User: The target is 8-oxo-dGTP diphosphatase from Vibrionaceae.

Target sequence: MTIAKPHVIVVAGVIEKQGYYFIAQRFDDASQGGLWEFPGGKVEQGETPIQALERELSEELSITTTTGMWLADSVFDYGDKVVELKGYLSHWRQGDIMLNSHQKIAWVSLRQLADYQFCAADYPIIAALQQYIASRDSDIS

Starting nanobody, numbered sequentially: EVQLVESGGGVVQPGGSLRLSCVASRITVSIDTLAWYRQTPGNQRDWLATIYNVDITDYADSVKGRFTVSRDNAKNTVYLQMNSLRPEDTALYYCRDINGNYWGQGTLVTVSS

The two are predicted to dock like this:
């Protein structure tokens, strides 16, 4: 008999506005409680990752978004489950941001990301974002 | 204790302007997210505008182009500039600290004759 650890496919959206990045804090009593994340959620049966992300951001934040470039996949073993987090740039189109699923929100610069404790799976997404911005800024200047 | 004190409400004719103030204590408006709401009797509070912990702002469609949210960090104050006021803007206006979920006590705006 083989006991297999659950594997969960999750999407996350990196929402950028005016050079700042949106992050949200999980409720203290939730899994990974009190840690910060790029918002998102599980991919459900019959969804593409992009469909799942836009649905999750609508549910969690009450906003309409479109999905941009893929940034990275992050696979992390939390002990009780393995999470495969697919990170994308995300563009806020309509709606007011509401805290339907998080206890706090913030807009932060790339440098300020280091001031927060993130869910472990989010750190490769942060690294990919930093690399993407460095490449983009080199092309502009 | 966080305190938010609204002021600047009053009676104004249609087409007029008012500037509401929200003076904060025990929080720093330059690093917090604050929003303006309004409420008429018997109704839920309606969101109007948000100023985030950075200089990002957002507005409800009903007030976009007429209302402007801003802050003065030296005075630890957030403002709502209301232009082209209409009778349907008559309400009790509140400011709110989003992350702490603190509310002010409100300031009354009446747009009449």
């Amino acid at each position: 008999m083989t006991i297999a650890k659950p594997h969960v496919i999750v999407v996350a959206g990196v929402i950028e506005k005016q050079g700042y990045y949106f992050i949200a804090q999980r409720f203290d009593d939730a899994s990974q409680g009190g840690l910060w994340e790029f918002p998102g959620g599980k991919v459900e049966q019959g969804e593409t990752p992009i469909q799942a992300l836009e649905r999750e951001l609508s549910e969690e934040l009450s906003i309409t978004t479109t999905t941009g470039m893929w940034l990275a996949d992050s696979v992390f073993d939390y002990g009780d489950k393995v999470v495969e987090l697919k990170g994308y740039l995300s563009h806020w189109r309509q709606g007011d941001i509401m805290l339907n699923s998080h206890q706090k929100i913030a807009w932060v610069s790339l440098r300020q990301l280091a001031d927060y404790q993130f869910c472990a799976a989010d750190y490769p997404i942060i690294a990919a974002l930093q690399q993407y911005i460095a490449s983009r800024d080199s092309d502009i200047s | 204790e966080v305190q938010l004190v609204e002021s600047g409400g009053g009676v104004v004719q249609p087409g007029g302007s008012l500037r509401l103030s929200c003076v904060a204590s025990r929080i720093t408006v330059s690093i917090d997210t604050l929003a303006w709401y309004r409420q008429t009797p018997g109704n839920q509070r309606d969101w109007l505008a948000t100023i985030y912990n950075v200089d990002i702002t957002d507005y409800a469609d009903s007030v976009k182009g007429r209302f402007t949210v801003s802050r003065d960090n030296a005075k630890n104050t957030v403002y709502l500039q209301m232009n082209s006021l209409r009778p349907e803007d008559t309400a009790l206006y509140y400011c709110r600290d989003i992350n702490g979920n603190y509310w002010g006590q409100g300031t009354l705006v009446t747009v009449s004759s």

Model: All structures and outcomes here are computed predictions, with no experimental check.

User: What do Y52L and D55Y do to the nanobody?

Model: This mutant is predicted to bind far worse than the start. In the binder's CDR2, Tyr52 rests against target Trp92, Ile97, Ile105 and Trp107, while Asp55 only grazes target Gln18. The mutant has no reliable pose, but leucine may cover that hydrophobic patch less well than a ring does.

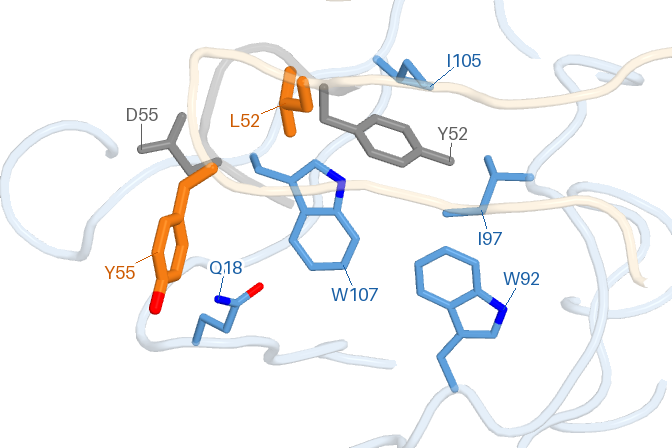
Y52L and D55Y overlaid on the earlier pose, with old side chains gray, new ones orange and target residues, including Gln18, Trp92 and Trp107, blue. Here and below, any dashes link polar atoms that lie close in one sampled model; the description keeps to bonds found in a majority of the models.

User: What about Y52R with V54I?

Model: Predicted binding is much weaker. Binder Val54 lies against target Tyr20 and Trp107, and isoleucine adds bulk there, while arginine brings a charge to the nonpolar surroundings of binder Tyr52. That charge may be costly, though the new contacts are uncertain.

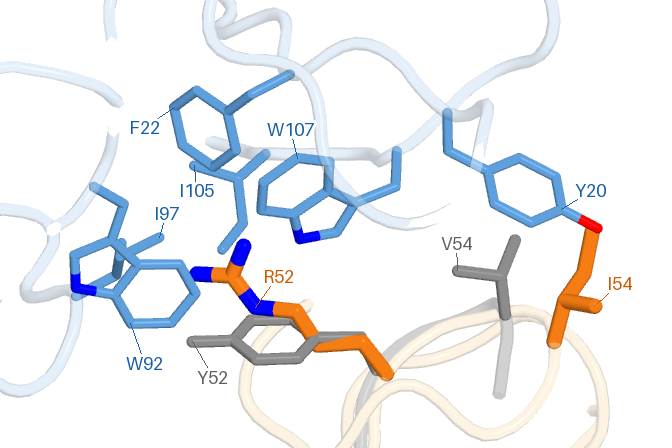
Y52R and V54I overlaid on the earlier pose, near target Tyr20, Trp92 and Trp107.

User: And N53V with N99W?

Model: These replacements are predicted to destabilize the complex severely. Binder Asn53 in CDR2 and Asn99 in CDR3 hydrogen-bond to the target backbone at Trp107 and Ile105, respectively. No dependable pose emerges, plausibly because the hydrophobic side chains cannot reproduce the bonding of two small amides.

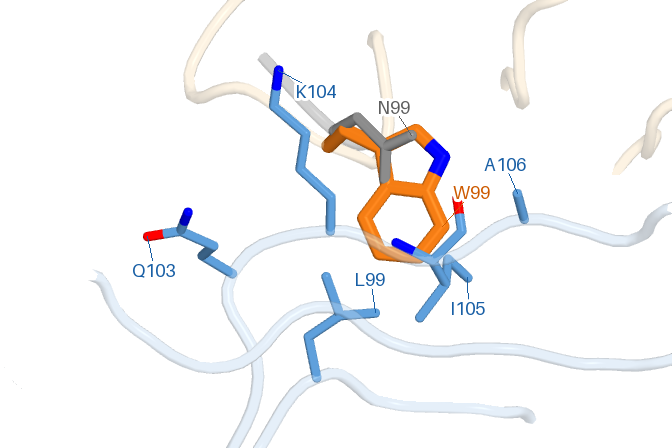
N99W overlaid on the earlier pose, near target Leu99, Lys104 and Ile105.

User: How do V54L and D58L fare?

Model: They are predicted to diminish binding sharply. In the running best, binder Val54 meets target Tyr20 and Trp107, and binder Asp58 touches target Trp92. Leucine might seem suited to these aromatic neighbours, but the mutant cannot be placed reliably, and the contacts do not explain the loss.

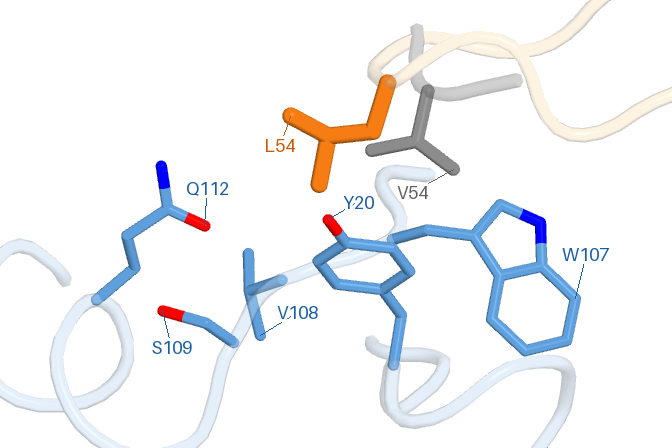
V54L with target Tyr20, Trp107 and Val108.

User: What happens with Y52M and D58E?

Model: The mutant is predicted to bind much worse. Methionine keeps binder position 52 hydrophobic but lacks a flat ring, and glutamate extends the acidic side chain beside target Trp92. With the new arrangement unresolved, one possible reading is that the patch under Tyr52 needs shape as well as hydrophobicity.

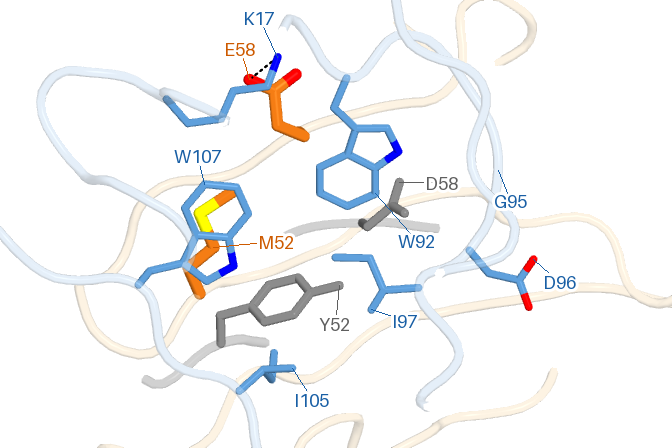
Y52M and D58E with target Trp92, Ile97, Ile105 and Trp107.

User: What about I56L and N99F?

Model: Predicted binding is far weaker. Binder Ile56 contacts target Lys17, Tyr20 and Trp107, and leucine trades the Tyr20 contact for Gln18. Binder Phe99 still touches target Lys104 and reaches target Leu99, but loses the hydrogen bond to the Ile105 backbone. Binder Arg96 also gains contact with target Met98. The added packing apparently cannot offset what is lost.

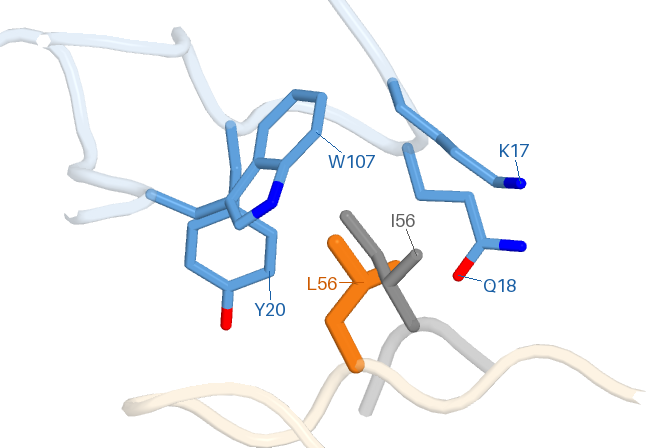
I56L with target Lys17, Gln18, Tyr20 and Trp107.

User: How does N53Q with I56V compare?

Model: This pair is predicted to destabilize the complex greatly. Glutamine lengthens the side chain that bonds to the backbone of target Trp107, and valine trims the one against target Lys17, Tyr20 and Trp107. There is no trustworthy pose, but such conservative replacements suggest that exact reach matters at one or both positions.

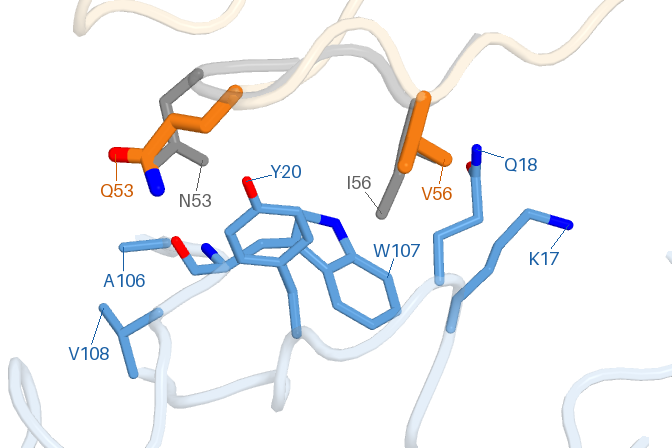
I56V and N53Q overlaid on the earlier pose, near target Lys17, Tyr20 and Trp107.

User: And N53I with I56Y?

Model: Again, predicted binding is much weaker. Isoleucine's side chain cannot make the bond from binder Asn53 to the target backbone, and tyrosine may crowd target Lys17 and Tyr20. Both explanations are inferences, since the mutant's placement is uncertain.

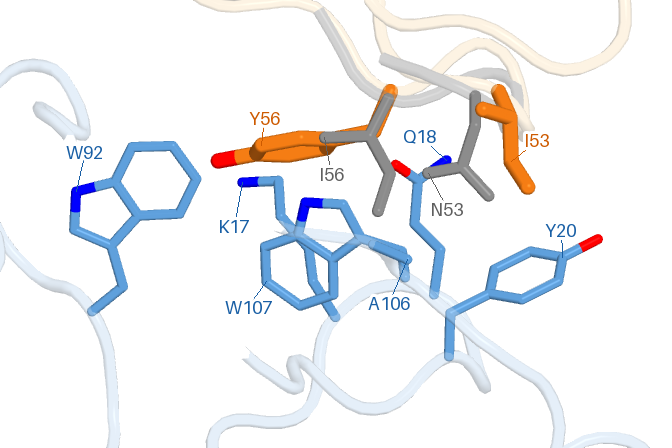
I56Y and N53I overlaid on the earlier pose, near target Lys17, Tyr20 and Trp107.

User: What do N53D and I56L do?

Model: They are predicted to diminish binding heavily. Aspartate resembles binder Asn53 in shape but cannot donate a hydrogen bond, which may matter at the backbone of target Trp107. The new contacts are unresolved, and I56L also appears in an earlier losing mutant, so either replacement could be responsible.

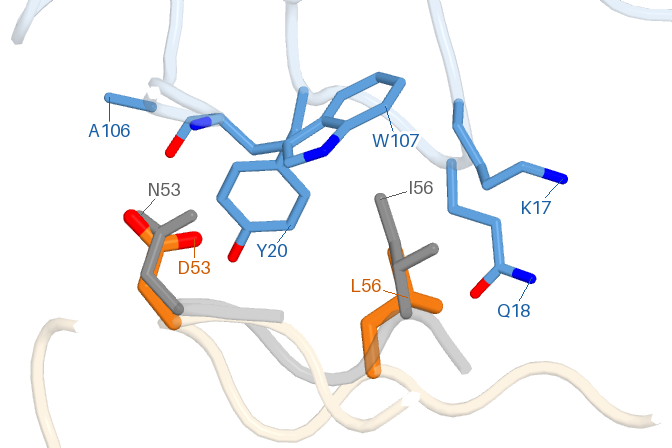
I56L and N53D with target Tyr20, Ala106 and Trp107.

User: What about D58H with R96Y?

Model: This mutant is predicted to bind better and becomes the running best, so both replacements carry forward. Binder His58 keeps aspartate's contact with target Trp92 and adds a hydrogen bond to the backbone of target Gly95. Binder position 96, in CDR3, has no steady target contact before or after. The new bond is a plausible cause, although an indirect effect of R96Y remains possible.

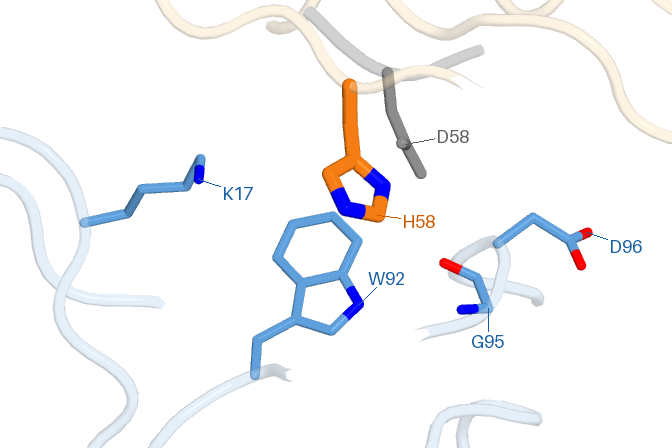
D58H with target Trp92, Gly95 and Asp96.

User: How do I56R and T57A fare?

Model: Predicted binding is far weaker than for the running best. Arginine puts a positive charge where binder Ile56 meets target Lys17, so repulsion may contribute. Binder Thr57 makes no lasting target contact, though alanine could alter CDR2's shape. No reliable pose is available to distinguish these ideas.

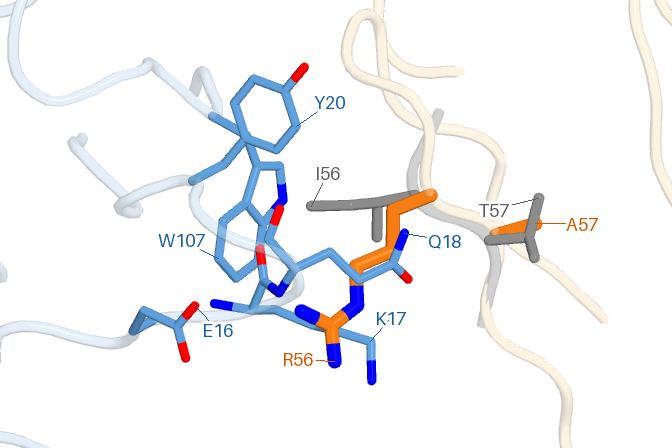
I56R and T57A overlaid on the earlier pose, near target Lys17, Tyr20 and Trp107.

User: And Y52I with H58Y?

Model: These are predicted to destabilize the complex severely. Isoleucine removes the binder's ring from the hydrophobic patch around target Ile97 and Ile105, and tyrosine may not reproduce histidine's bond to target Gly95. The pose is uncertain, and losing Tyr52 could mask whatever H58Y does alone.

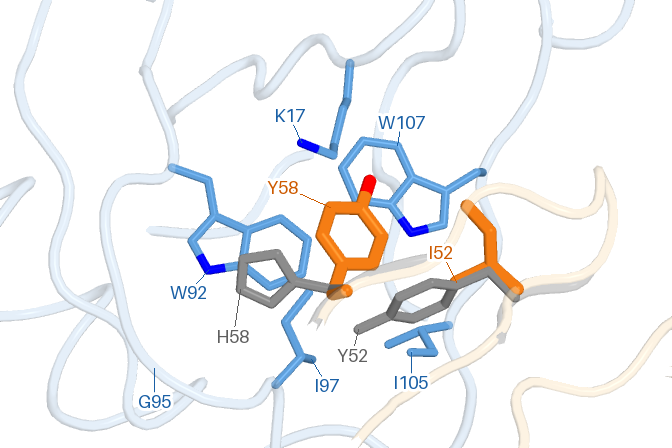
Y52I and H58Y overlaid on the earlier pose, near target Trp92, Gly95 and Ile105.

User: What happens with L34I and H58W?

Model: The pair is predicted to boost binding, and both replacements join R96Y in the running best. Binder Trp58 retains histidine's contact with target Trp92 and its bond to the Gly95 backbone, while also reaching target Lys17, Arg93 and Gln94. Binder position 34, in CDR1, has no steady target contact as either residue. The broader ring probably helps by covering more surface, but its effect is not separated from that of L34I.

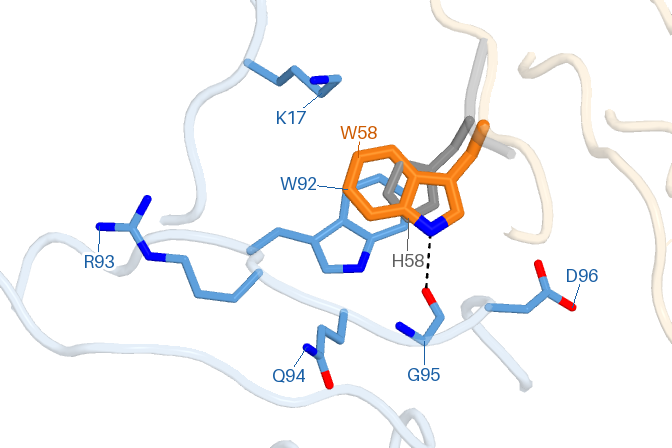
H58W with target Lys17, Trp92, Arg93, Gln94 and Gly95.

User: What about T50H and W58N?

Model: This mutant is predicted to bind worse than the running best. Binder Thr50 hydrogen-bonds to target Asp96, whereas histidine only rests against it. Binder Asn58 keeps the contact with target Trp92 and the bond to Gly95 but gives up Lys17, Arg93 and Gln94. Binder Ile56 also loses target Gln18. Reduced packing and the missing Asp96 bond may both contribute.

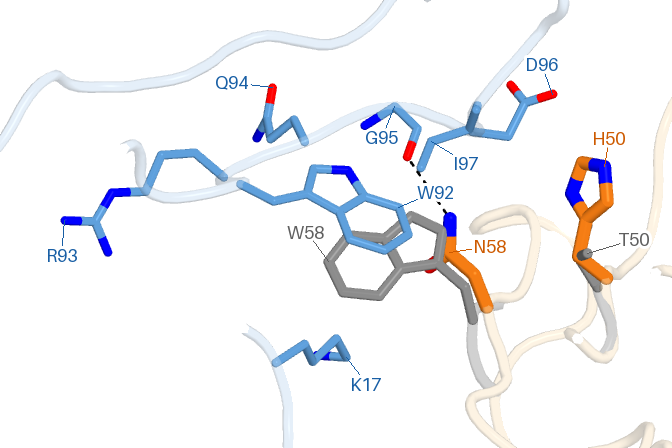
W58N and T50H with target Trp92, Gly95 and Asp96.

User: How does Y52E with N99E compare?

Model: Its predicted binding is much weaker. One glutamate brings charge to the hydrophobic patch under binder Tyr52. The other might attract target Lys104, but cannot donate a hydrogen bond to the target's Ile105 backbone as asparagine can. The mutant's own contacts cannot be assigned with confidence.

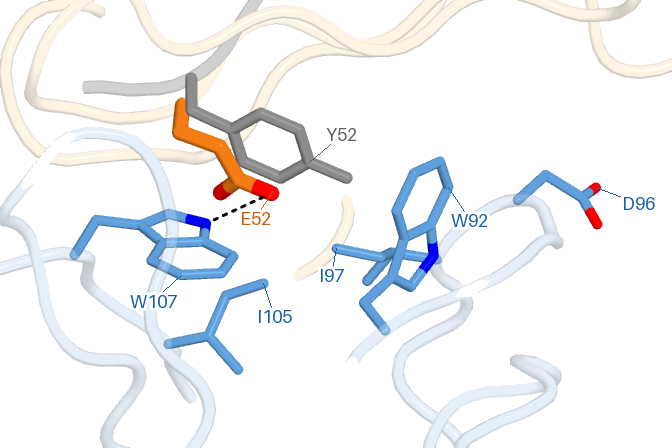
Y52E with target Trp92, Ile97, Ile105 and Trp107.

User: And Y52V with I98F?

Model: They are predicted to diminish binding greatly. Valine is probably too short to span the patch that binder Tyr52 covers, while phenylalanine enlarges binder Ile98, a CDR3 residue that leans on target Leu99. Without a dependable pose, neither effect can be singled out.

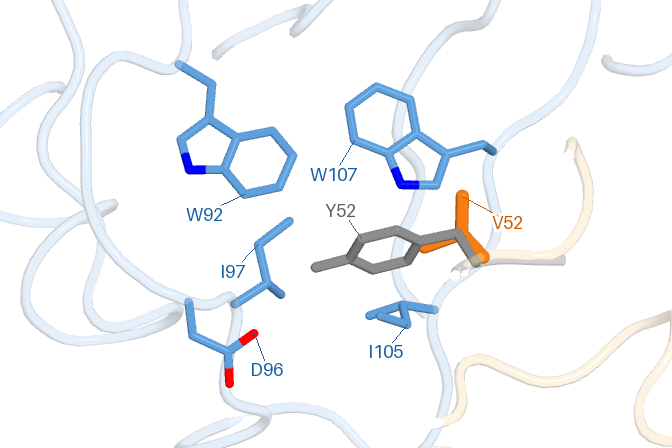
Y52V overlaid on the earlier pose, near target Trp92, Ile97 and Trp107.

User: What do T50A and N53L do?

Model: The mutant is predicted to bind far worse. Binder Thr50 bonds to target Asp96, and binder Asn53 to the backbone of target Trp107. Neither new side chain can form hydrogen bonds, which may be why no convincing pose emerges.

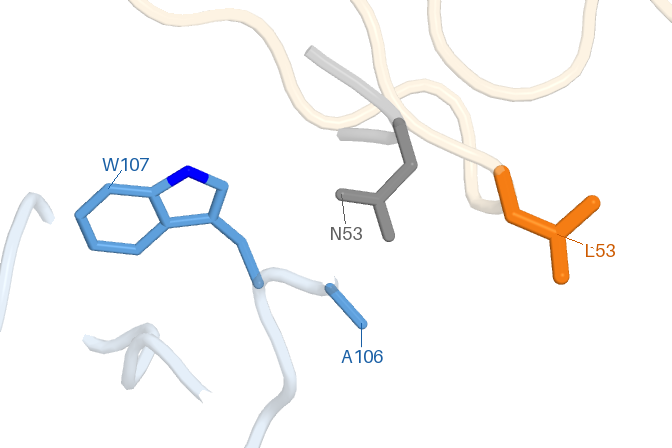
N53L with target Ala106 and Trp107.

User: What about D55R with I98W?

Model: These replacements are predicted to destabilize the complex greatly. Arginine reverses the charge of binder Asp55, which just brushes target Gln18, and tryptophan adds considerable bulk where binder Ile98 meets target Leu99. Crowding would fit the I98F mutant too, but both have a second replacement and an uncertain pose.

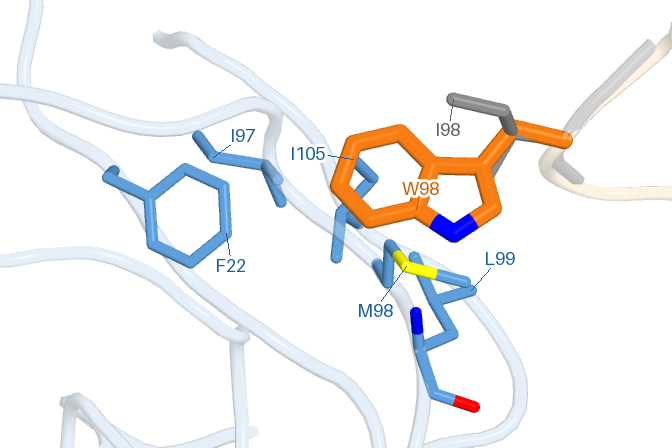
I98W overlaid on the earlier pose, near target Ile97, Leu99 and Ile105.

User: Which design is best overall?

Model: The one carrying L34I, D58W and R96Y relative to the start. It is predicted to bind far better than the starting nanobody, and its interface is modelled with confidence.

Final sequence: EVQLVESGGGVVQPGGSLRLSCVASRITVSIDTIAWYRQTPGNQRDWLATIYNVDITWYADSVKGRFTVSRDNAKNTVYLQMNSLRPEDTALYYCYDINGNYWGQGTLVTVSS

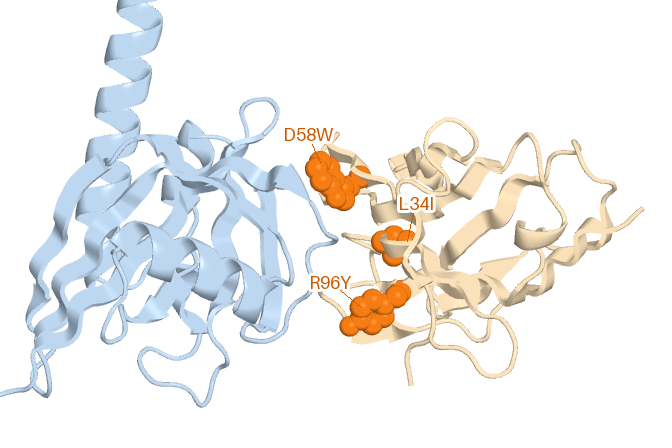
The whole final complex, with the target pale blue, the binder pale orange and the side chains of L34I, D58W and R96Y as orange spheres.

User: What does this target want from a binder?

Model: The predictions favor an interface carried mainly by CDR2. Binder Tyr52 covers the hydrophobic patch of target Trp92, Ile97, Ile105 and Trp107, while the binder's compact, branched Val54 and Ile56 meet target Tyr20 and Trp107. At binder position 58 they favor tryptophan, which combines broad packing around target Trp92 with a hydrogen bond to the Gly95 backbone. From CDR3, Ile98 adds an aliphatic contact with target Leu99.

Around that core, they favor side chains that can hydrogen-bond: binder Asn53 and Asn99 to the target strand's backbone at Trp107 and Ile105, and binder Thr50 and framework Trp47 to target Asp96.

They disfavor giving up the binder's ring at 52, replacing either asparagine or Thr50, reshaping 54 or 56, and putting large aromatics at 98. Every mutant changes two residues, so these preferences are inferred from pairs, and none is established for a single position.